Q: The target is a TlpA family protein disulfide reductase from a Gemmatimonadota bacterium.

Target sequence: MKLRHAAVALGLTALLACKAPAARTGIGAAAPELSGTTLTGDTVALSSFRGEPVLLNLWATWCAPCRRETPYLQTLHERYGREGLRVVGVTVDTRGSASDVRAFIDEFGVTYTILHDPDMVSMDRLSVLGLPATFLVDRDGVIRHVVTGPLVEGDRAFDAALRAVLE

Starting minibinder sequence: GNFREGMENFKKLFEKYRSNPEYSDETIDAGINSLIENKRFRKEDGLLTPERREIFLELYEDLLEKFPPAKEKLEEAIEELR

Structure prediction before any mutation:
Amino acid sequence: MKLRHAAVALGLTALLACKAPAARTGIGAAAPELSGTTLTGDTVALSSFRGEPVLLNLWATWCAPCRRETPYLQTLHERYGREGLRVVGVTVDTRGSASDVRAFIDEFGVTYTILHDPDMVSMDRLSVLGLPATFLVDRDGVIRHVVTGPLVEGDRAFDAALRAVLE
Amino acid sequence: GNFREGMENFKKLFEKYRSNPEYSDETIDAGINSLIENKRFRKEDGLLTPERREIFLELYEDLLEKFPPAKEKLEEAIEELR
């Protein structure tokens, strides 16, 4: 029976190693349970936006490419908010960083929802190891598009996915 | 401060992924590429302080030890910082 443990491990590894393993949170998967706190201390769950398309953006104040993309995120919020888009920025800055987060918001004129996630639960559950990362989540809570790295204006795949979740 | 603590949290997350066979080498590689790109943008913006540079070097050297398949890209990133 010792050979069965090796065979089971090899079989499981082969199934998971098809170069598109299911361990990665990807397109077509339900968005995981996530929550964070607003700047005023309220706890908000991602599931509270069910019924609305969500642009979920993971970021931090110390992340240079996050800073570069922020004006575009604000533009998307202003442009598509009337069409029902909910832009949600989840910062992984530490618990003691409220003033840094406020300074960032003031610097870039951010008016979309900002949630604190100081324990990086969102990165863990979304299988994200780098910042920024953006997830388009449809009205049913299903991930329809993922961008790893900064969101760039004129990305046609992103634009198409954004229009699709808005329908 | 806040930056150093954030980088320590990244190290913990990478360790979790290294120890869990359900997570792919592609996910780890994408994370390392993102951290390298983070440094590049910071240089262009003039925001790479001496403290932050030291903290990135510490992170990259730790990852170099723990993730041998990323050796070449991490050595290159370390050289660019020095």

A: Every structure and binding effect described here is a computational prediction, not a measurement.

Q: What is the expected affinity change for the binder variant with E26→W and T27→Y?

A: A decrease, so the starting design remains the incumbent. In its helix 2, E26 forms a salt bridge with target R24, and T27 rests against target L129. With both mutations, the binder cannot be placed reliably on the target. Lost charge pairing or crowding by the aromatic rings could be responsible.

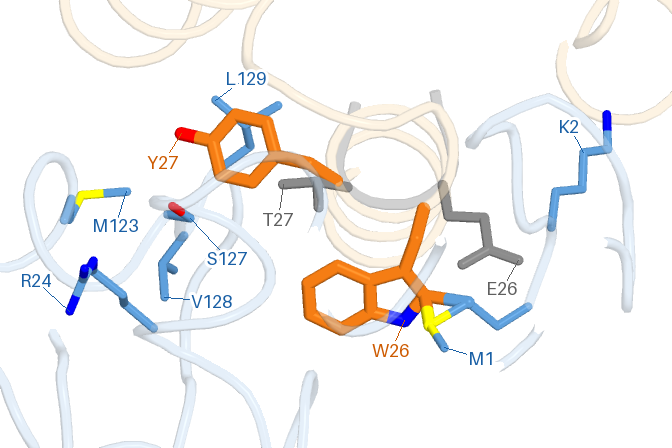
E26→W and T27→Y near target R24 and L129, with old side chains in gray, new ones in orange and target residues in blue. Each close-up shows one of several predicted models, with close polar atoms joined by dashes; the description keeps to bonds found in a majority of the models.

Q: How would you classify G31→F with R42→L: enhancing, neutral or detrimental?

A: Neutral for predicted affinity, and neither is kept. In helix 2, F31 lies against target L129, which glycine only grazes. L42 retains the arginine's contact with target A64 but loses its packing and backbone hydrogen bond with target W62. A hydrophobic gain may be offsetting that loss.

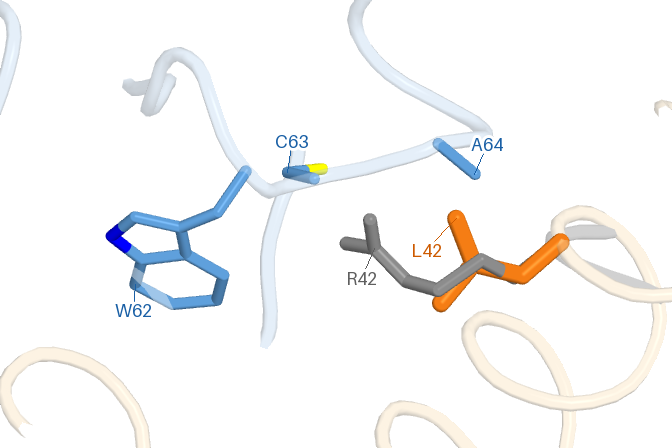
R42→L beside target W62, C63 and A64.

Q: Should N38→D go into the affinity-maturation round?

A: Yes; it is predicted to boost binding and joins the incumbent. Like asparagine, this helix 2 aspartate hydrogen-bonds to the backbone of target A64 and touches target P65. A plausible reason for the gain is that A64 begins a helix, where exposed backbone NH groups welcome a negative charge. Binder N2 also gains a hydrogen bond to target T61.

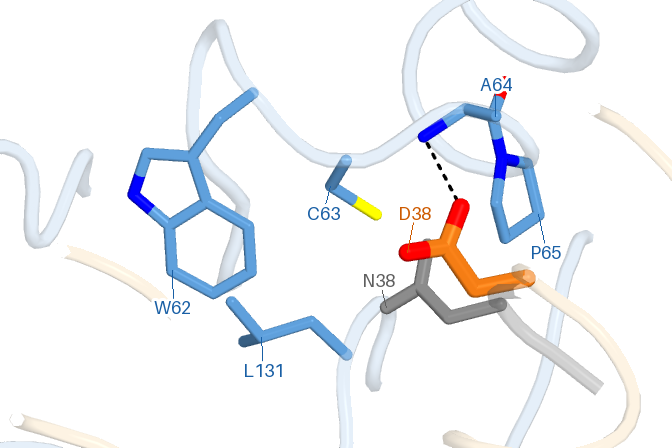
N38→D with target C63, A64 and P65.

Q: Is L13→M with K16→L harmful or helpful to the complex?

A: Very harmful in the prediction, so both are dropped. In helix 1, L13 sits against target M123 and L129, while K16 forms a salt bridge with target D124. The variant has no dependable binding position. Leucine cannot replace that charge pairing, and flexible methionine may fit less snugly, but this step does not separate their effects.

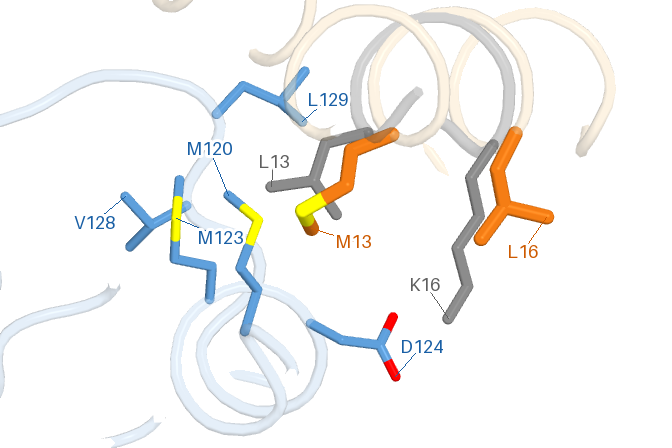
L13→M and K16→L near target M123, D124 and L129.

Q: Is G31→D an upgrade over the incumbent for binding?

A: No, it is a large predicted downgrade and is discarded. Binder G31 just brushes target L129 and G130, and with aspartate there, no convincing arrangement of the complex emerges. Since phenylalanine appears tolerated, the likelier problem is the cost of stripping water from a charge beside the target's leucine.

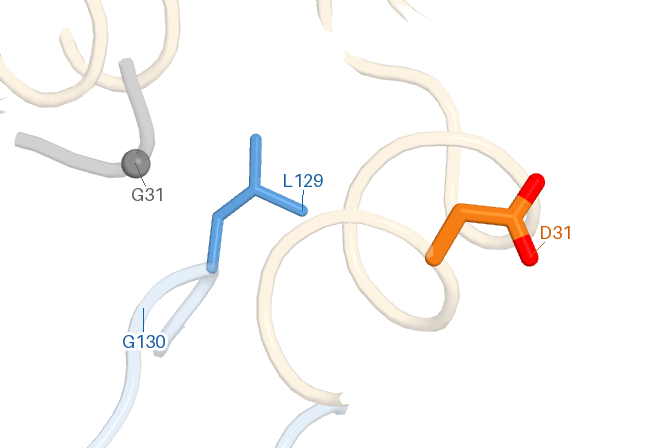
G31→D laid onto the earlier design's pose, beside target L129 and G130.

Q: What do you predict E37→D does to target engagement?

A: It probably weakens engagement, so E37 stays. This helix 2 glutamate only skims target P150, and the shorter aspartate makes no lasting contact. Binder E44 even gains a salt bridge with target R68, so the contacts do not explain the result. Aspartate's lower helix propensity might.

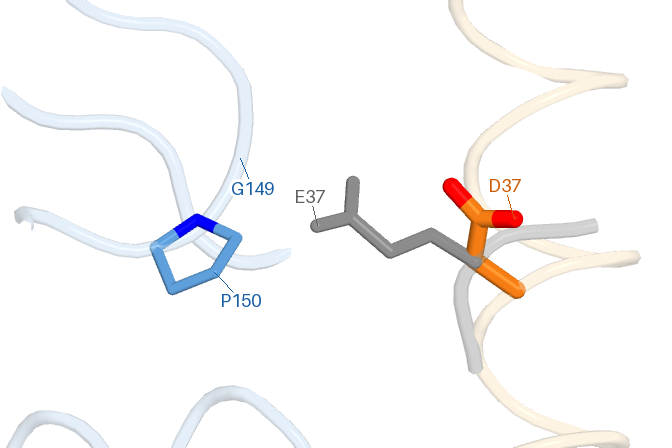
E37→D near target G149 and P150.

Q: What affinity change is expected from F41→M with L63→M?

A: A predicted increase, and both enter the incumbent. In helix 2, M41 keeps the phenylalanine's contacts with target P65 and R68 and also reaches A64. Binder E44 gains a salt bridge to target R68, though binder S34 loses its hydrogen bond to the target L131 backbone. A flexible side chain may fit better here. Binder position 63, in helix 3, has no steady target contact before or after, but could contribute indirectly.

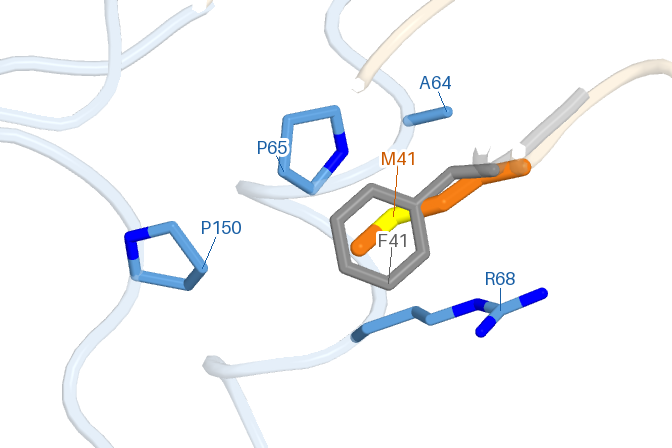
F41→M with target A64, P65 and R68.

Q: Is E37→D with E44→L enhancing, neutral or detrimental?

A: Strongly detrimental to computed affinity, and the incumbent stands. Binder position 37 stays out of contact, while position 44, also in helix 2, trades its salt bridge with target R68 for a glancing touch. That loss probably matters, although E37→D is already unfavorable alone and may share the blame.

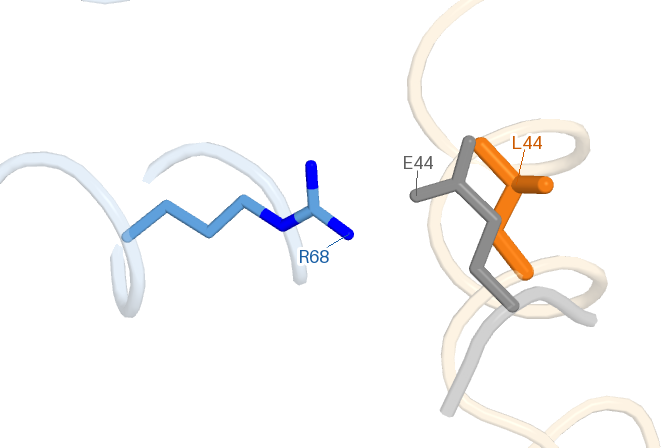
E44→L beside target R68.

Q: Should G31→K with D38→A be carried forward?

A: No; the pair is predicted to undermine binding. Binder K31 reaches target L129 and hydrogen-bonds to the target S127 backbone. The binder shifts, and its A38 touches target L131 in place of C63, A64 and P65, without the aspartate's backbone hydrogen bond. Either losing that anchor or putting a charge beside leucine could outweigh the new contacts.

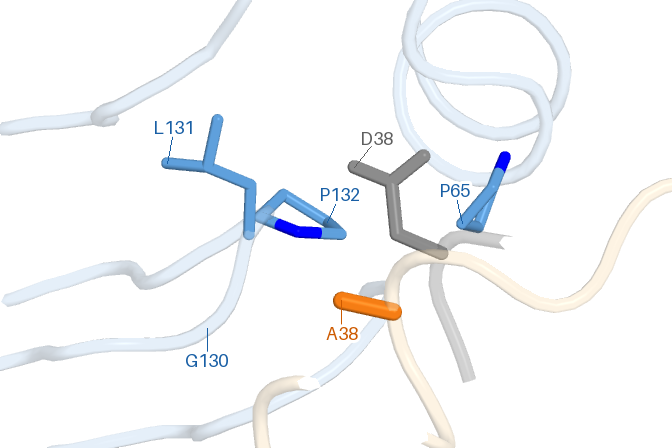
D38→A near target P65 and L131, with the old binder laid onto the new pose.

Q: Does G6→S with R42→Q help or harm the complex?

A: It helps greatly in the prediction, giving a new incumbent. In helix 1, S6 packs against and hydrogen-bonds to target W62, which glycine hardly reaches. Binder Q42 preserves the arginine's hydrogen bond to the W62 backbone and adds contact with target A64. Binder N2 gains hydrogen bonds to target T94, while binder F10 and L13 lose some packing. Neutral polar groups seem to suit the surroundings of W62, though neither mutation can take sole credit.

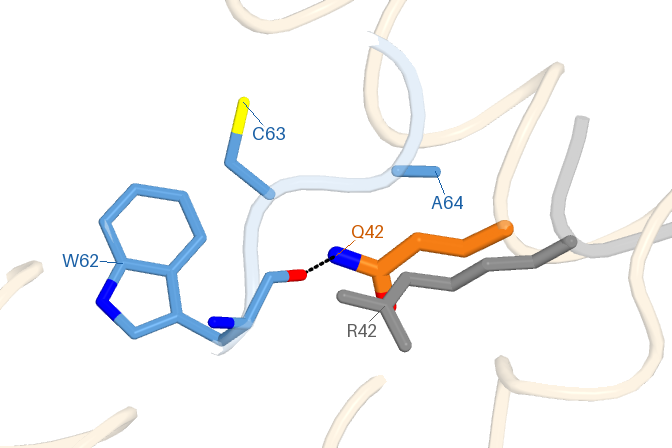
R42→Q with target W62, C63 and A64.

Q: Is F10→L an upgrade over the incumbent?

A: No, it is a sideways move for modelled binding, and F10 stays. This helix 1 ring spans target W62, M120, M123 and L131, whereas leucine retains only M120. Binder L13 picks up target M123, which may partly compensate. A well-connected residue is not always indispensable.

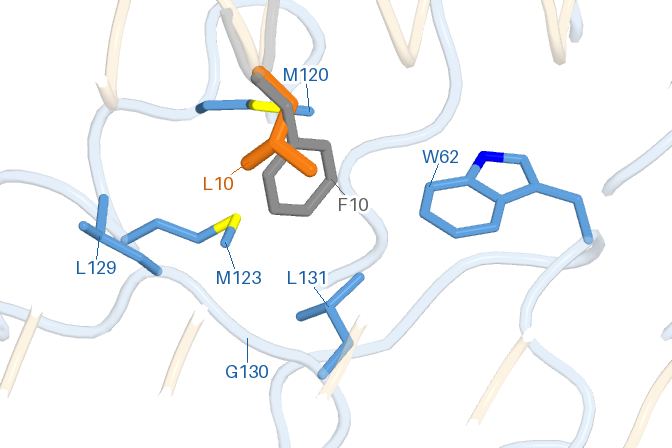
F10→L among target W62, M120, M123 and L131.

Q: What is the predicted consequence of F3→Y with Q42→K?

A: Probably much weaker engagement, so neither is adopted. In helix 1, Y3 still lies against target W62. Binder K42 keeps the hydrogen bond to the W62 backbone but leaves target A64. Elsewhere, binder N2 and Y17 lose hydrogen bonds to target T61 and D124, respectively. The added hydroxyl or the restored positive charge may unsettle the fit, but the local contacts hardly explain so large a drop.

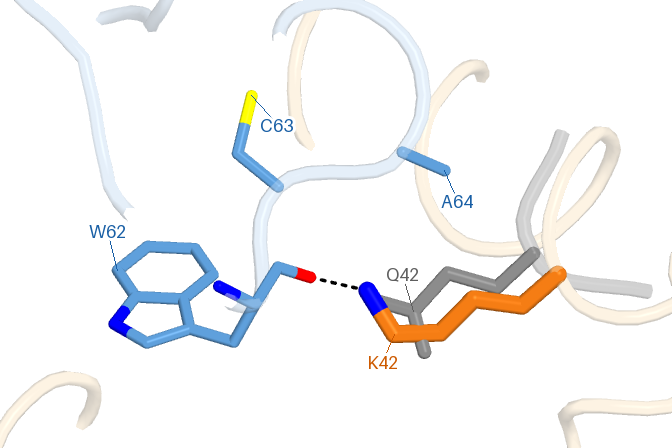
Q42→K beside target W62, C63 and A64.

Q: What is the expected affinity change for F14→I?

A: None to speak of is predicted, and the incumbent keeps F14. From helix 1, its ring leans on target L129, which isoleucine scarcely reaches. That contact seems dispensable, perhaps because other binder residues also cover L129.

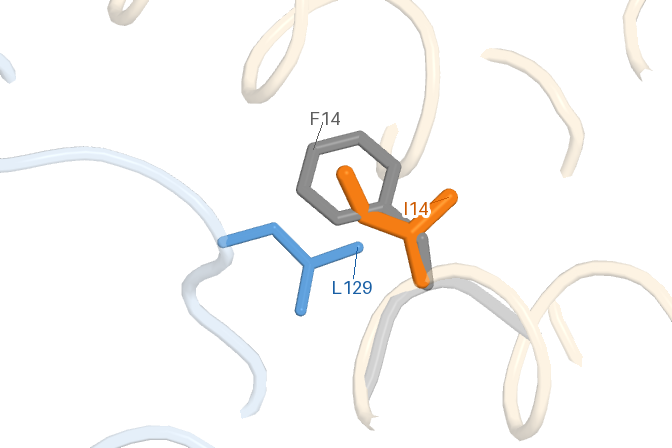
F14→I next to target L129.

Q: How would you classify E22→D with G31→Q?

A: Detrimental to predicted affinity, so both are left out. Binder position 22 lies in a loop, with no persistent target contact either way. Binder Q31 gains packing on target V128 and L129 and a hydrogen bond to the L129 backbone. Meanwhile, binder Y17 swaps its hydrogen bonding from target D124 to the V128 backbone. A polar side chain at 31 may disturb more than it adds, though the loop mutation cannot be excluded.

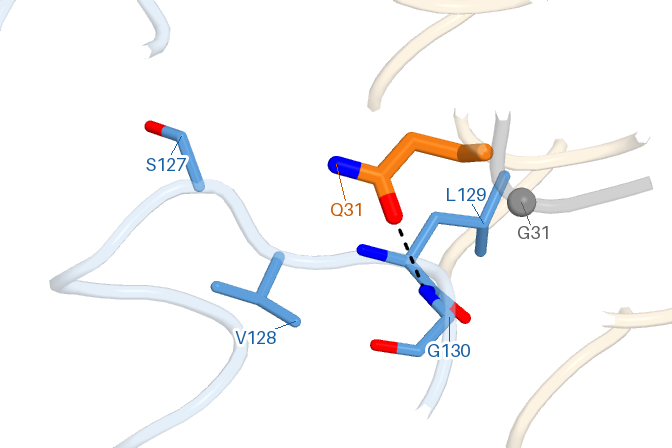
G31→Q along target S127, V128, L129 and G130.

Q: Should E5→R with P21→V go into affinity maturation?

A: Optional; predicted binding seems unaffected, and the incumbent is unchanged. In helix 1, R5 keeps the glutamate's contact with target T94 and adds a hydrogen bond, which may be worth little where water competes. Neither proline nor valine at binder loop position 21 engages the target steadily.

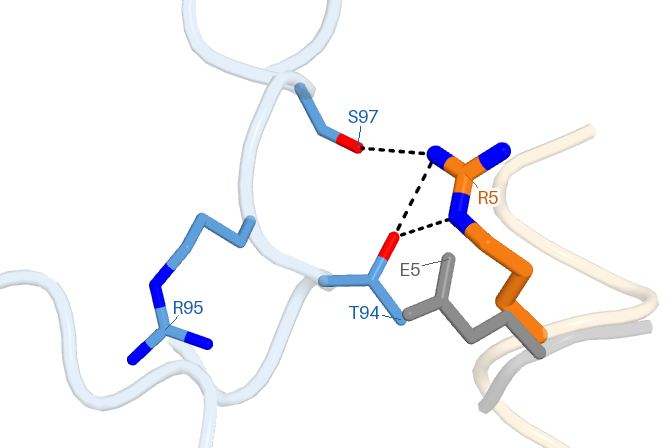
E5→R near target T94, R95 and S97.

Q: Is S6→L with F14→Y harmful or helpful?

A: Harmful, by the prediction, and neither is retained. Binder L6 touches target W62, V92, T94 and M120 but gives up the serine's hydrogen bond to W62. Binder Y14 stays on target L129 and adds a hydrogen bond to its backbone. Binder N2 loses hydrogen bonds to target T61, D93 and the T94 backbone, suggesting that the bulkier leucine may displace the start of helix 1. The tyrosine could also play a part.

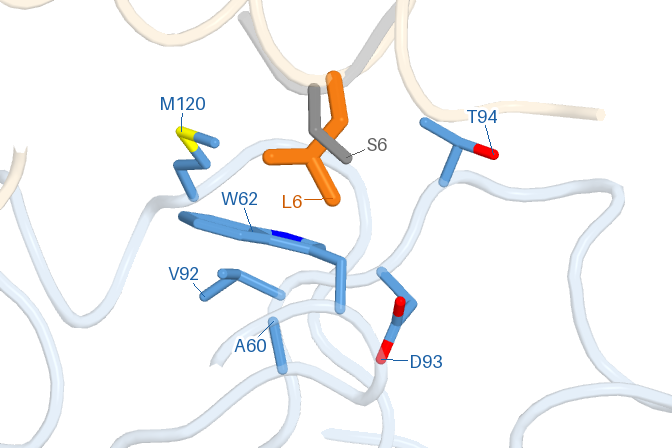
S6→L among target W62, V92, T94 and M120.

Q: Which design is best overall?

A: The incumbent carrying G6→S, N38→D, F41→M, R42→Q and L63→M. It is predicted to bind far better than the start, with a confidently modelled interface.

Final sequence: GNFRESMENFKKLFEKYRSNPEYSDETIDAGINSLIEDKRMQKEDGLLTPERREIFLELYEDMLEKFPPAKEKLEEAIEELR

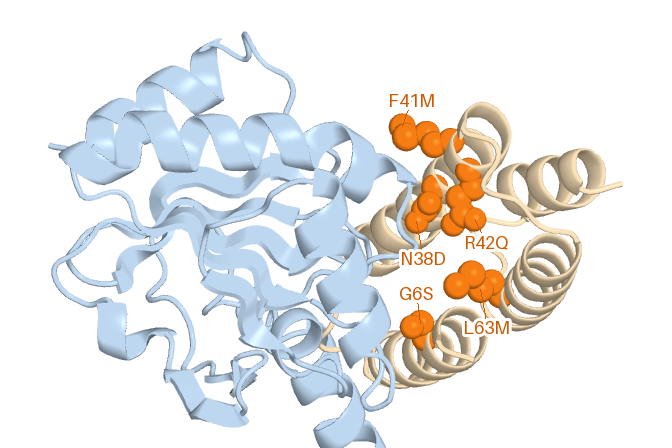
The whole final complex, with the target in pale blue, the binder in pale orange and side chains that differ from the start as orange spheres.

Q: What does this target want from a binder?

A: The predictions favor surrounding target W62 with hydrophobic binder residues F3, M7 and F10, together with a small hydrogen-bonding serine at 6 and a neutral glutamine at 42. Nearby, binder N2 ties helix 1 to target T61, D93, T94, S97 and D100.

On helix 2, the clearest preference is aspartate at 38, facing the target A64 backbone. Flexible M41 against target P65 and R68, and acidic E44 paired with R68, also look favorable, though that evidence comes from paired mutations. Around target L129, the predictions favor nonpolar cover from binder L13, Y17 and T27, with binder K16 and Y17 engaging target D124. Binder positions 10 and 14 each tolerate a smaller hydrophobic residue.

They argue against charged or polar side chains at binder position 31 and aspartate at 37. They also disfavor the paired changes that put aromatics at 26 and 27, remove the charge at 16 or 44, combine Y3 with K42, or combine L6 with Y14. Extra contacts alone do not ensure better predicted binding, especially when existing hydrogen bonds are lost along the way.